The target is a bacterial rRNA maturation factor, or possibly one domain of it. Its site is mostly helical, with aromatic and aliphatic side chains among glutamates, histidines and lysines.

Target sequence: MIKVLVAKKNNYPVSVPKIKRVMSKFFTEQGIVSDADVNIMVVGEKEMLRIGRKYLSKKEPIHNVLSFVSGDIKKPFIDPPDRVLHLGDIAVCYPVAVKEACEEGILVEEKVIELLIHGAYHLLGVHHE

The binder is a nanobody, and its starting sequence is: QVQLVESGGGMVQPGGSLRLSCAASGFTTPPLFESWVRRAPGKGPEWVSDISRKGSNKWYADSVKGRFTISRDNAKNTLYLQMNSLKPEDTALYYCARFDLNPDDFFSHWGQGTQVTVSS

None of these binders has been made or assayed, so structures and outcomes alike are predictions. Numbering runs sequentially along each chain, not by an antibody scheme, and all mutations are in the binder.

In the starting design, our first lead, binder Phe33, Ser35, Trp47 and Phe99 gather around target Tyr121. CDR2 meets target Glu100, Glu104, Glu110 and His118, while CDR3 reaches target Lys25, Phe26 and Glu29.

Is the Ser52 to Gly mutant predicted to bind the target more tightly than the starting design?

Result: Yes, more tightly. In CDR2, Ser52 only grazes target Glu104, Lys111 and Glu114, and glycine brushes just the last. The gain appears next door, where binder Arg53 now rests against Glu114 and makes a backbone hydrogen bond with it. Glycine's flexibility may let the loop settle closer. This mutant becomes the current lead.

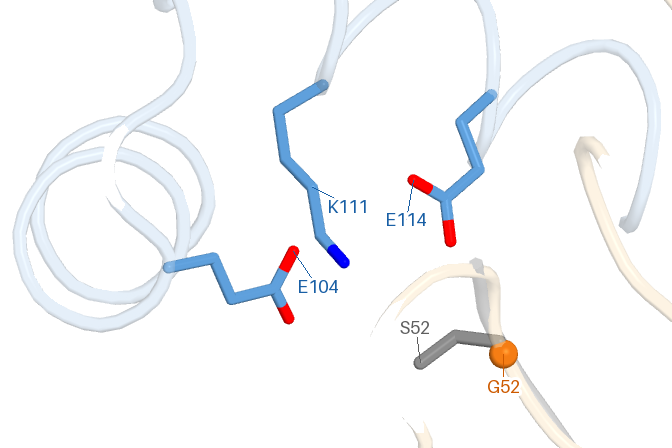
Ser52 to Gly is shown with the old side chain gray, the new residue orange, and target Glu104, Lys111 and Glu114 blue. Throughout, dashed lines are the polar contacts of just the one model drawn; only those that persist from model to model count as bonds in the text.

Is Phe33 to Leu, with Ser108 to Thr, expected to favour binding or disfavour it?

Result: Disfavour it. Phe33 in CDR1 lies against target Ile117, His118 and Tyr121, and Ser108 in CDR3 hydrogen-bonds to target Glu29. The mutant cannot be placed reliably, so neither mutation can be singled out.

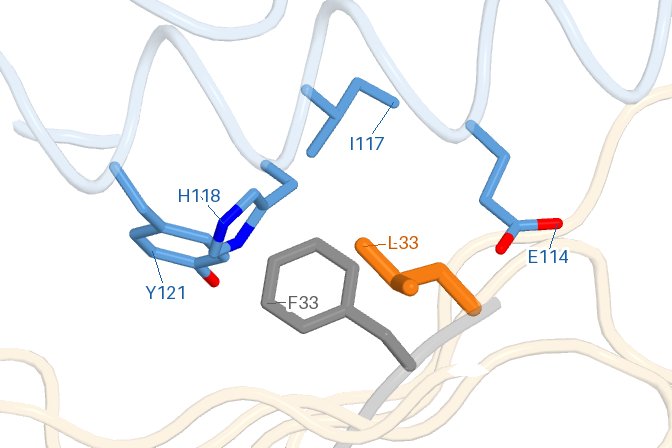
Phe33 to Leu is shown beside target Glu114, Ile117, His118 and Tyr121.

If Ser56 to Glu and Asp104 to Glu go into the binder, is the modelled complex more or less stable?

Result: Far less stable. Ser56 in CDR2 hydrogen-bonds to target Glu104, while the binder's Asp104, in CDR3, forms a salt bridge with target Arg21. The new arrangement is uncertain. Glu56 might repel the target's glutamate, and the longer acid in CDR3 might strain the bridge.

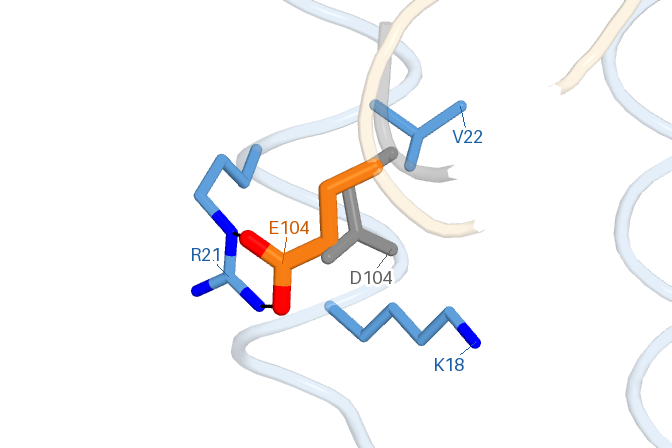
Asp104 to Glu is shown beside target Lys18, Arg21 and Val22.

Does Phe33 to His, with Asp104 to Gly, improve predicted binding?

Result: No, it makes binding much worse. Histidine puts a more polar ring where the lead meets target Ile117 and Tyr121, and glycine removes the charge paired with target Arg21. Either could matter, but no dependable structure emerges.

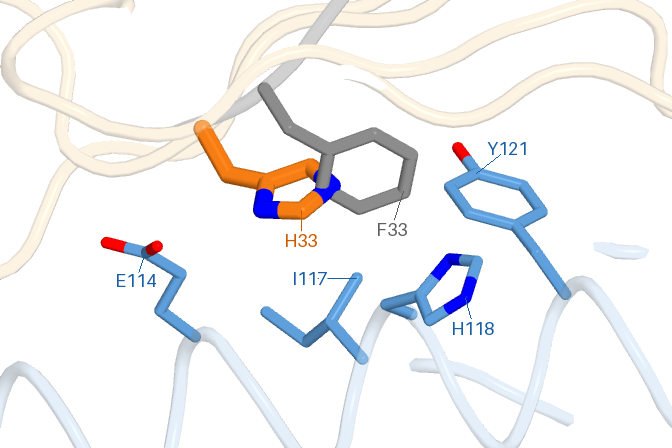
Phe33 to His is shown beside target Glu114, Ile117, His118 and Tyr121.

Is the mutant with Phe33 to Tyr and Lys54 to His predicted to bind more tightly than the current lead?

Result: No, far less tightly. Tyrosine adds a hydroxyl that may be hard to bury near target Ile117, while histidine replaces a flexible CDR2 lysine lying against target Glu104. With the mutant's position unresolved, the cause stays open.

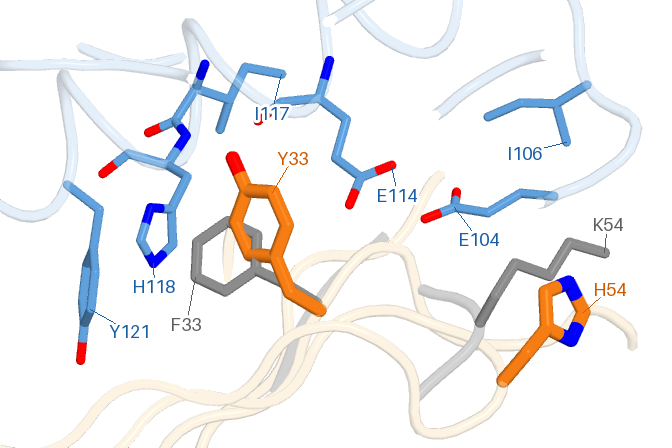
Phe33 to Tyr and Lys54 to His are overlaid on the earlier pose, near target Glu104, Ile117 and Tyr121.

Is Trp59 to Gln expected to favour binding or disfavour it?

Result: Strongly disfavour it. This CDR2 tryptophan rests on target His118, and the mutant finds no convincing fit. Glutamine probably cannot replace the broad surface of the ring.

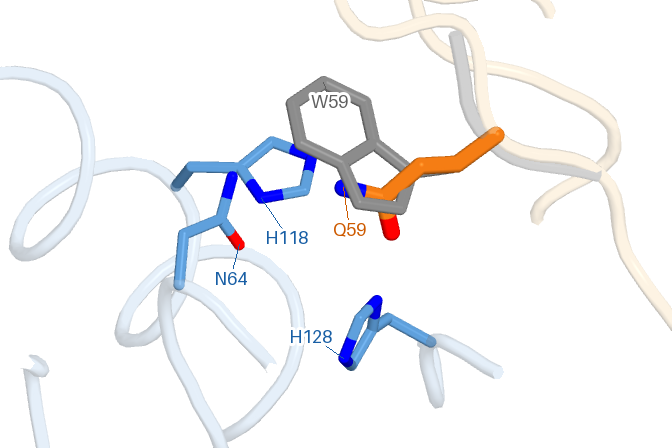
Trp59 to Gln is overlaid on the earlier pose, near target Asn64, His118 and His128.

With Ser35 to Leu, is the modelled complex more or less stable?

Result: Much less stable. Ser35 in CDR1 touches target Tyr121 and hydrogen-bonds to it. Leucine's contacts cannot be trusted, but a bulky side chain may well crowd the tyrosine.

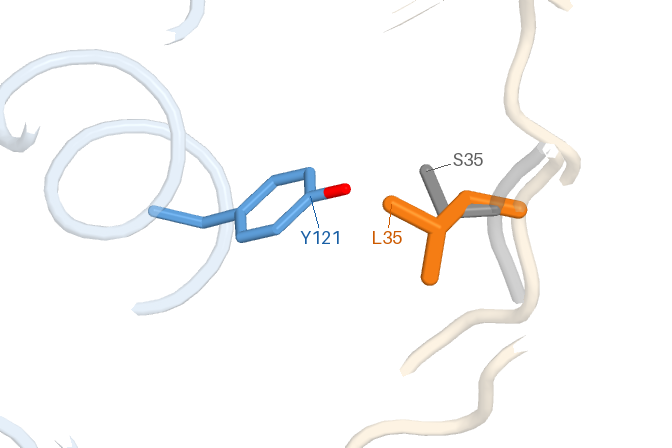
Ser35 to Leu is overlaid on the earlier pose, near target Tyr121.

Does Phe33 to Asn, with Ser56 to Asn, improve predicted binding?

Result: No, it makes binding far worse. One mutation removes hydrophobic surface facing target Ile117 and Tyr121, and the other replaces the hydroxyl bonded to target Glu104. No clear binding mode is found, and either may contribute.

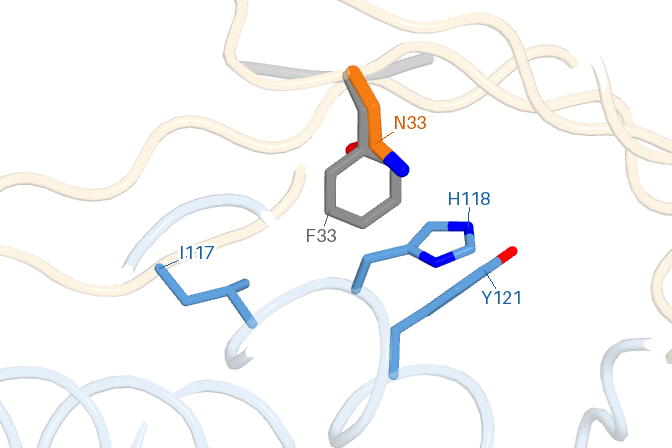
Phe33 to Asn is overlaid on the earlier pose, near target Ile117, His118 and Tyr121.

Is the mutant with Ser35 to Arg and Leu101 to Val predicted to bind more tightly than the current lead?

Result: No, much less tightly. Arginine brings bulk and charge to the serine's place beside target Tyr121, while valine shortens a CDR3 side chain touching target Val22. Crowding would fit the Leu35 result, though this pairing yields no reliable structure to check.

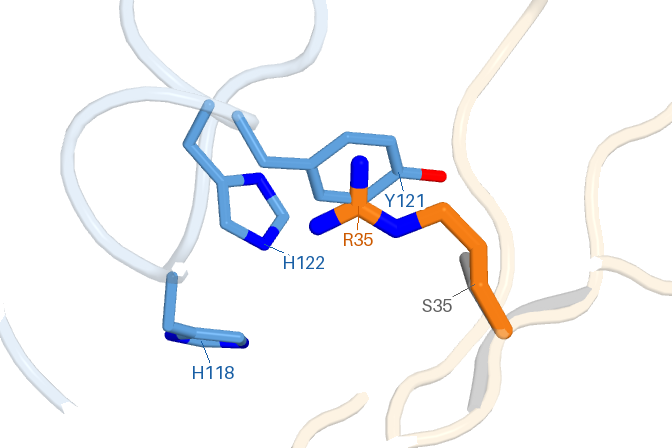
Ser35 to Arg is overlaid on the earlier pose, near target His118, Tyr121 and His122.

Is Phe107 to Leu expected to favour binding or disfavour it?

Result: Disfavour it, heavily. Phe107 in CDR3 hardly reaches target Glu29, and the mutant's placement is uncertain, so contacts do not explain the loss. Perhaps the ring supports the loop's shape.

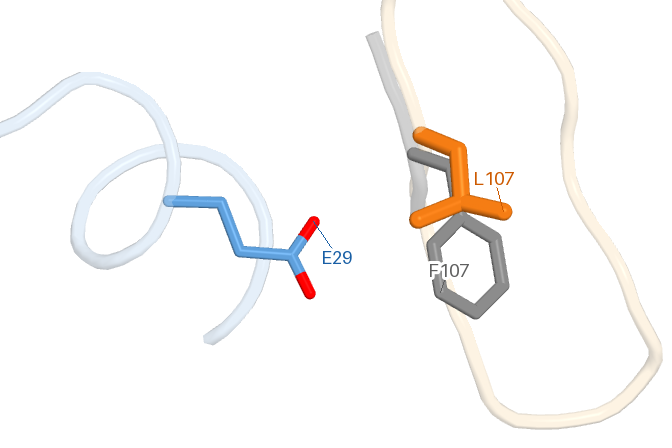
Phe107 to Leu is shown beside target Glu29.

If Phe33 to Val and Phe99 to His go in together, is the modelled complex more or less stable?

Result: Far more stable. In CDR3, His99 keeps the phenylalanine's contact with target Tyr121, adds a hydrogen bond to it and reaches target Phe26. Val33 retains target Ile117 and trades His118 and Tyr121 for Glu114. Nearby, binder Leu32 shifts from target Ile117 to Glu110 and Ile113, and binder Trp47 gains target His118, although binder Asp50 loses a hydrogen bond to target His122.

A ring that both packs and hydrogen-bonds plausibly suits a tyrosine, but the two mutations cannot be credited separately. Both enter the current lead.

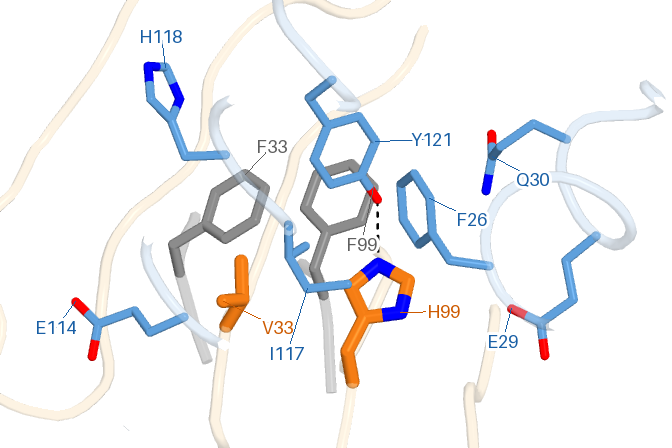
Phe33 to Val and Phe99 to His are shown beside target Phe26, Glu114, Ile117 and Tyr121.

Does Asn57 to Arg improve predicted binding?

Result: No, it makes binding much worse. In CDR2, a hydrogen bond to target Glu100 becomes a salt bridge, but the arginine also comes close to target Lys111. Repulsion and added bulk probably outweigh the new pairing.

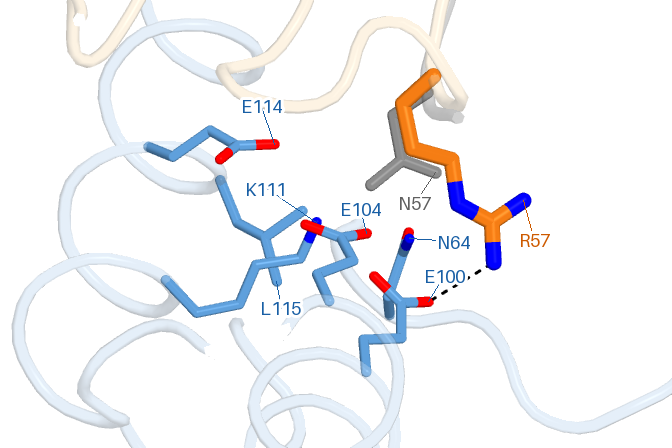
Asn57 to Arg is shown beside target Asn64, Glu100, Lys111 and Glu114.

Is the mutant with Val33 to Leu and Arg53 to Gly predicted to bind more tightly than the current lead?

Result: Yes, more tightly. Leu33 keeps target Ile117 and reaches Tyr121 in place of Glu114. Gly53 gives up a salt bridge to target Glu110 and only skims Glu114. Binder Val37 now touches target Tyr121 and binder Leu101 meets Glu110, while binder Ser35 loses its hydrogen bond to the tyrosine.

Better packing may repay the lost polar contacts. Leu33 fares worse in the earlier pairing with Thr108, so its partners evidently matter. Leu33 and Gly53 are both carried forward.

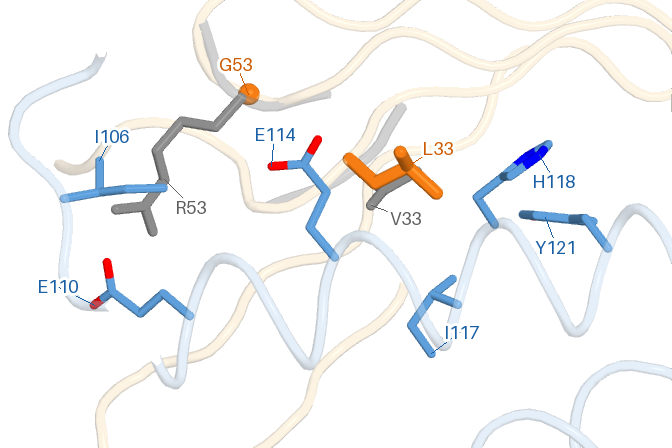
Val33 to Leu and Arg53 to Gly are shown beside target Glu110, Glu114, Ile117 and Tyr121.

Is Leu101 to Gln, with Ser108 to Asn, expected to favour binding or disfavour it?

Result: Strongly disfavour it. Leu101 lies against target Lys18, Glu110 and Ile113, and Ser108 hydrogen-bonds to target Glu29. Amides might spoil either the packing or the bond's geometry, but the mutant's contacts are too uncertain to say.

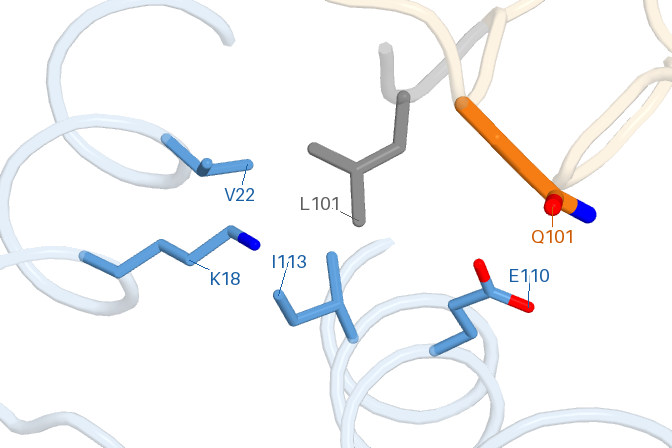
Leu101 to Gln is overlaid on the earlier pose, near target Lys18, Val22, Glu110 and Ile113.

With Leu32 to Ile and Ser56 to Asp, is the modelled complex more or less stable?

Result: Far less stable. Ile32 in CDR1 keeps the leucine's contacts with target Glu110, Ile113 and Glu114. Asp56 replaces the hydrogen bond to target Glu104 with a close approach of negative charges, making it the likelier cause.

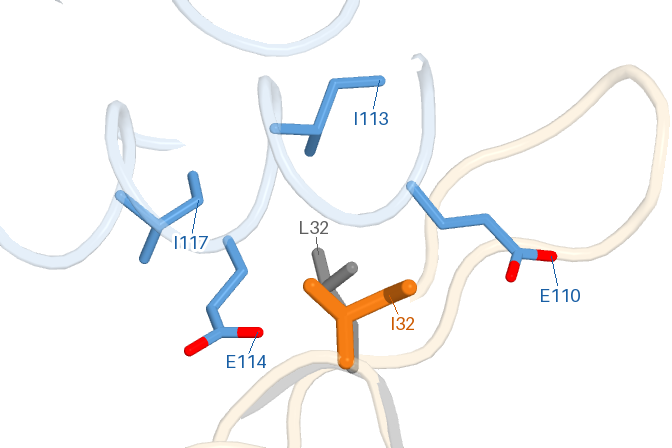
Leu32 to Ile is shown beside target Glu110, Ile113, Glu114 and Ile117.

Does Asp50 to Pro, with Pro103 to Trp, improve predicted binding?

Result: No, it makes binding worse. Pro50 in CDR2 touches target His118 and Tyr121 but lacks the aspartate's hydrogen bond to His118. Trp103 in CDR3 keeps a backbone hydrogen bond with target Lys18. Binder Ser35 regains its bond to Tyr121, while binder Val37 loses Tyr121 and binder Trp47 loses His118. The losses around the histidine may tip the balance.

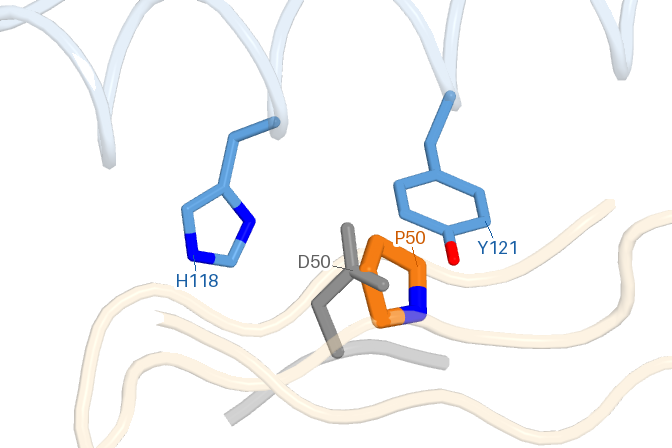
Asp50 to Pro is shown beside target His118 and Tyr121.

Is the mutant with Ser56 to Glu alone predicted to bind more tightly than the current lead?

Result: No, far less tightly. A hydroxyl bonded to target Glu104 gives way to another carboxylate. The structure is in doubt, but repulsion would agree with the Asp56 mutant, and here no second mutation shares the blame.

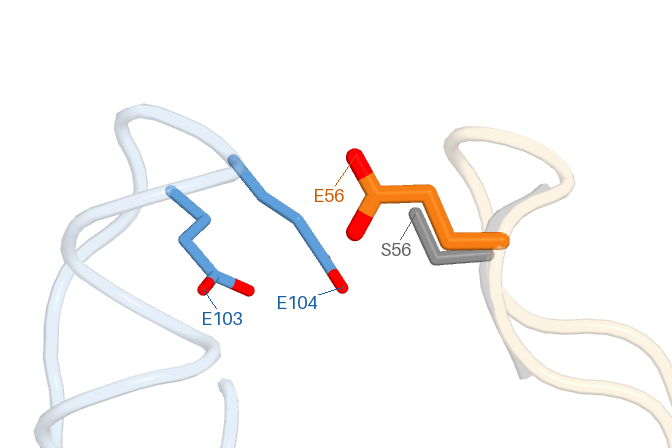
Ser56 to Glu is overlaid on the earlier pose, near target Glu103 and Glu104.

The best design overall carries Phe33 to Leu, Ser52 to Gly, Arg53 to Gly and Phe99 to His. It is predicted to bind far better than the start, with a confidently modelled interface.

Final sequence: QVQLVESGGGMVQPGGSLRLSCAASGFTTPPLLESWVRRAPGKGPEWVSDIGGKGSNKWYADSVKGRFTISRDNAKNTLYLQMNSLKPEDTALYYCARHDLNPDDFFSHWGQGTQVTVSS

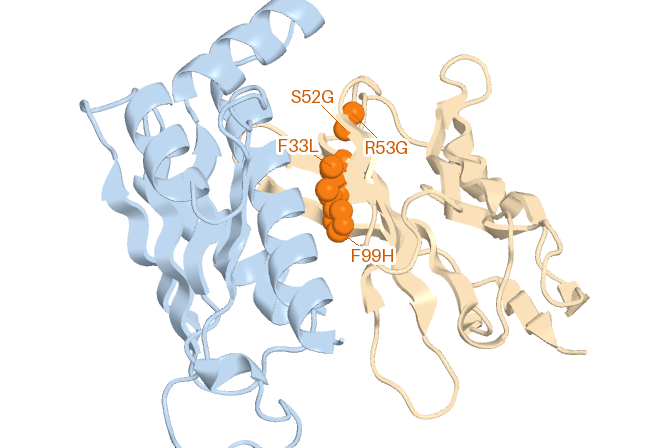
The final complex is shown with the target pale blue, the binder pale orange and the side chains that differ from the start as orange spheres.

So what does this target want? The predictions favour surrounding target Tyr121 with binder Leu33, Ser35, Val37, Trp47 and His99. That means an aliphatic side chain at 33 paired with a hydrogen-bonding ring at 99, and a small residue at 35. Against target His118, they favour the large ring of binder Trp59 and probably the hydrogen bond from binder Asp50.

Along the target's glutamates, they favour a flexible CDR2, with glycine at 52, glycine at least tolerated at 53, and neutral Ser56 and Asn57 as hydrogen-bond partners. In CDR3 they favour keeping Phe107 and, less certainly, Leu101, Asp104 and Ser108. Binder Phe106 covers target Val22, Phe26 and Ile117, though no mutant tests it.

The predictions argue against an acid at binder position 56, arginine at 57, bulk at 35, and removing the rings at 59 or 107. Polar residues at 33 also fare badly, though always alongside another mutation.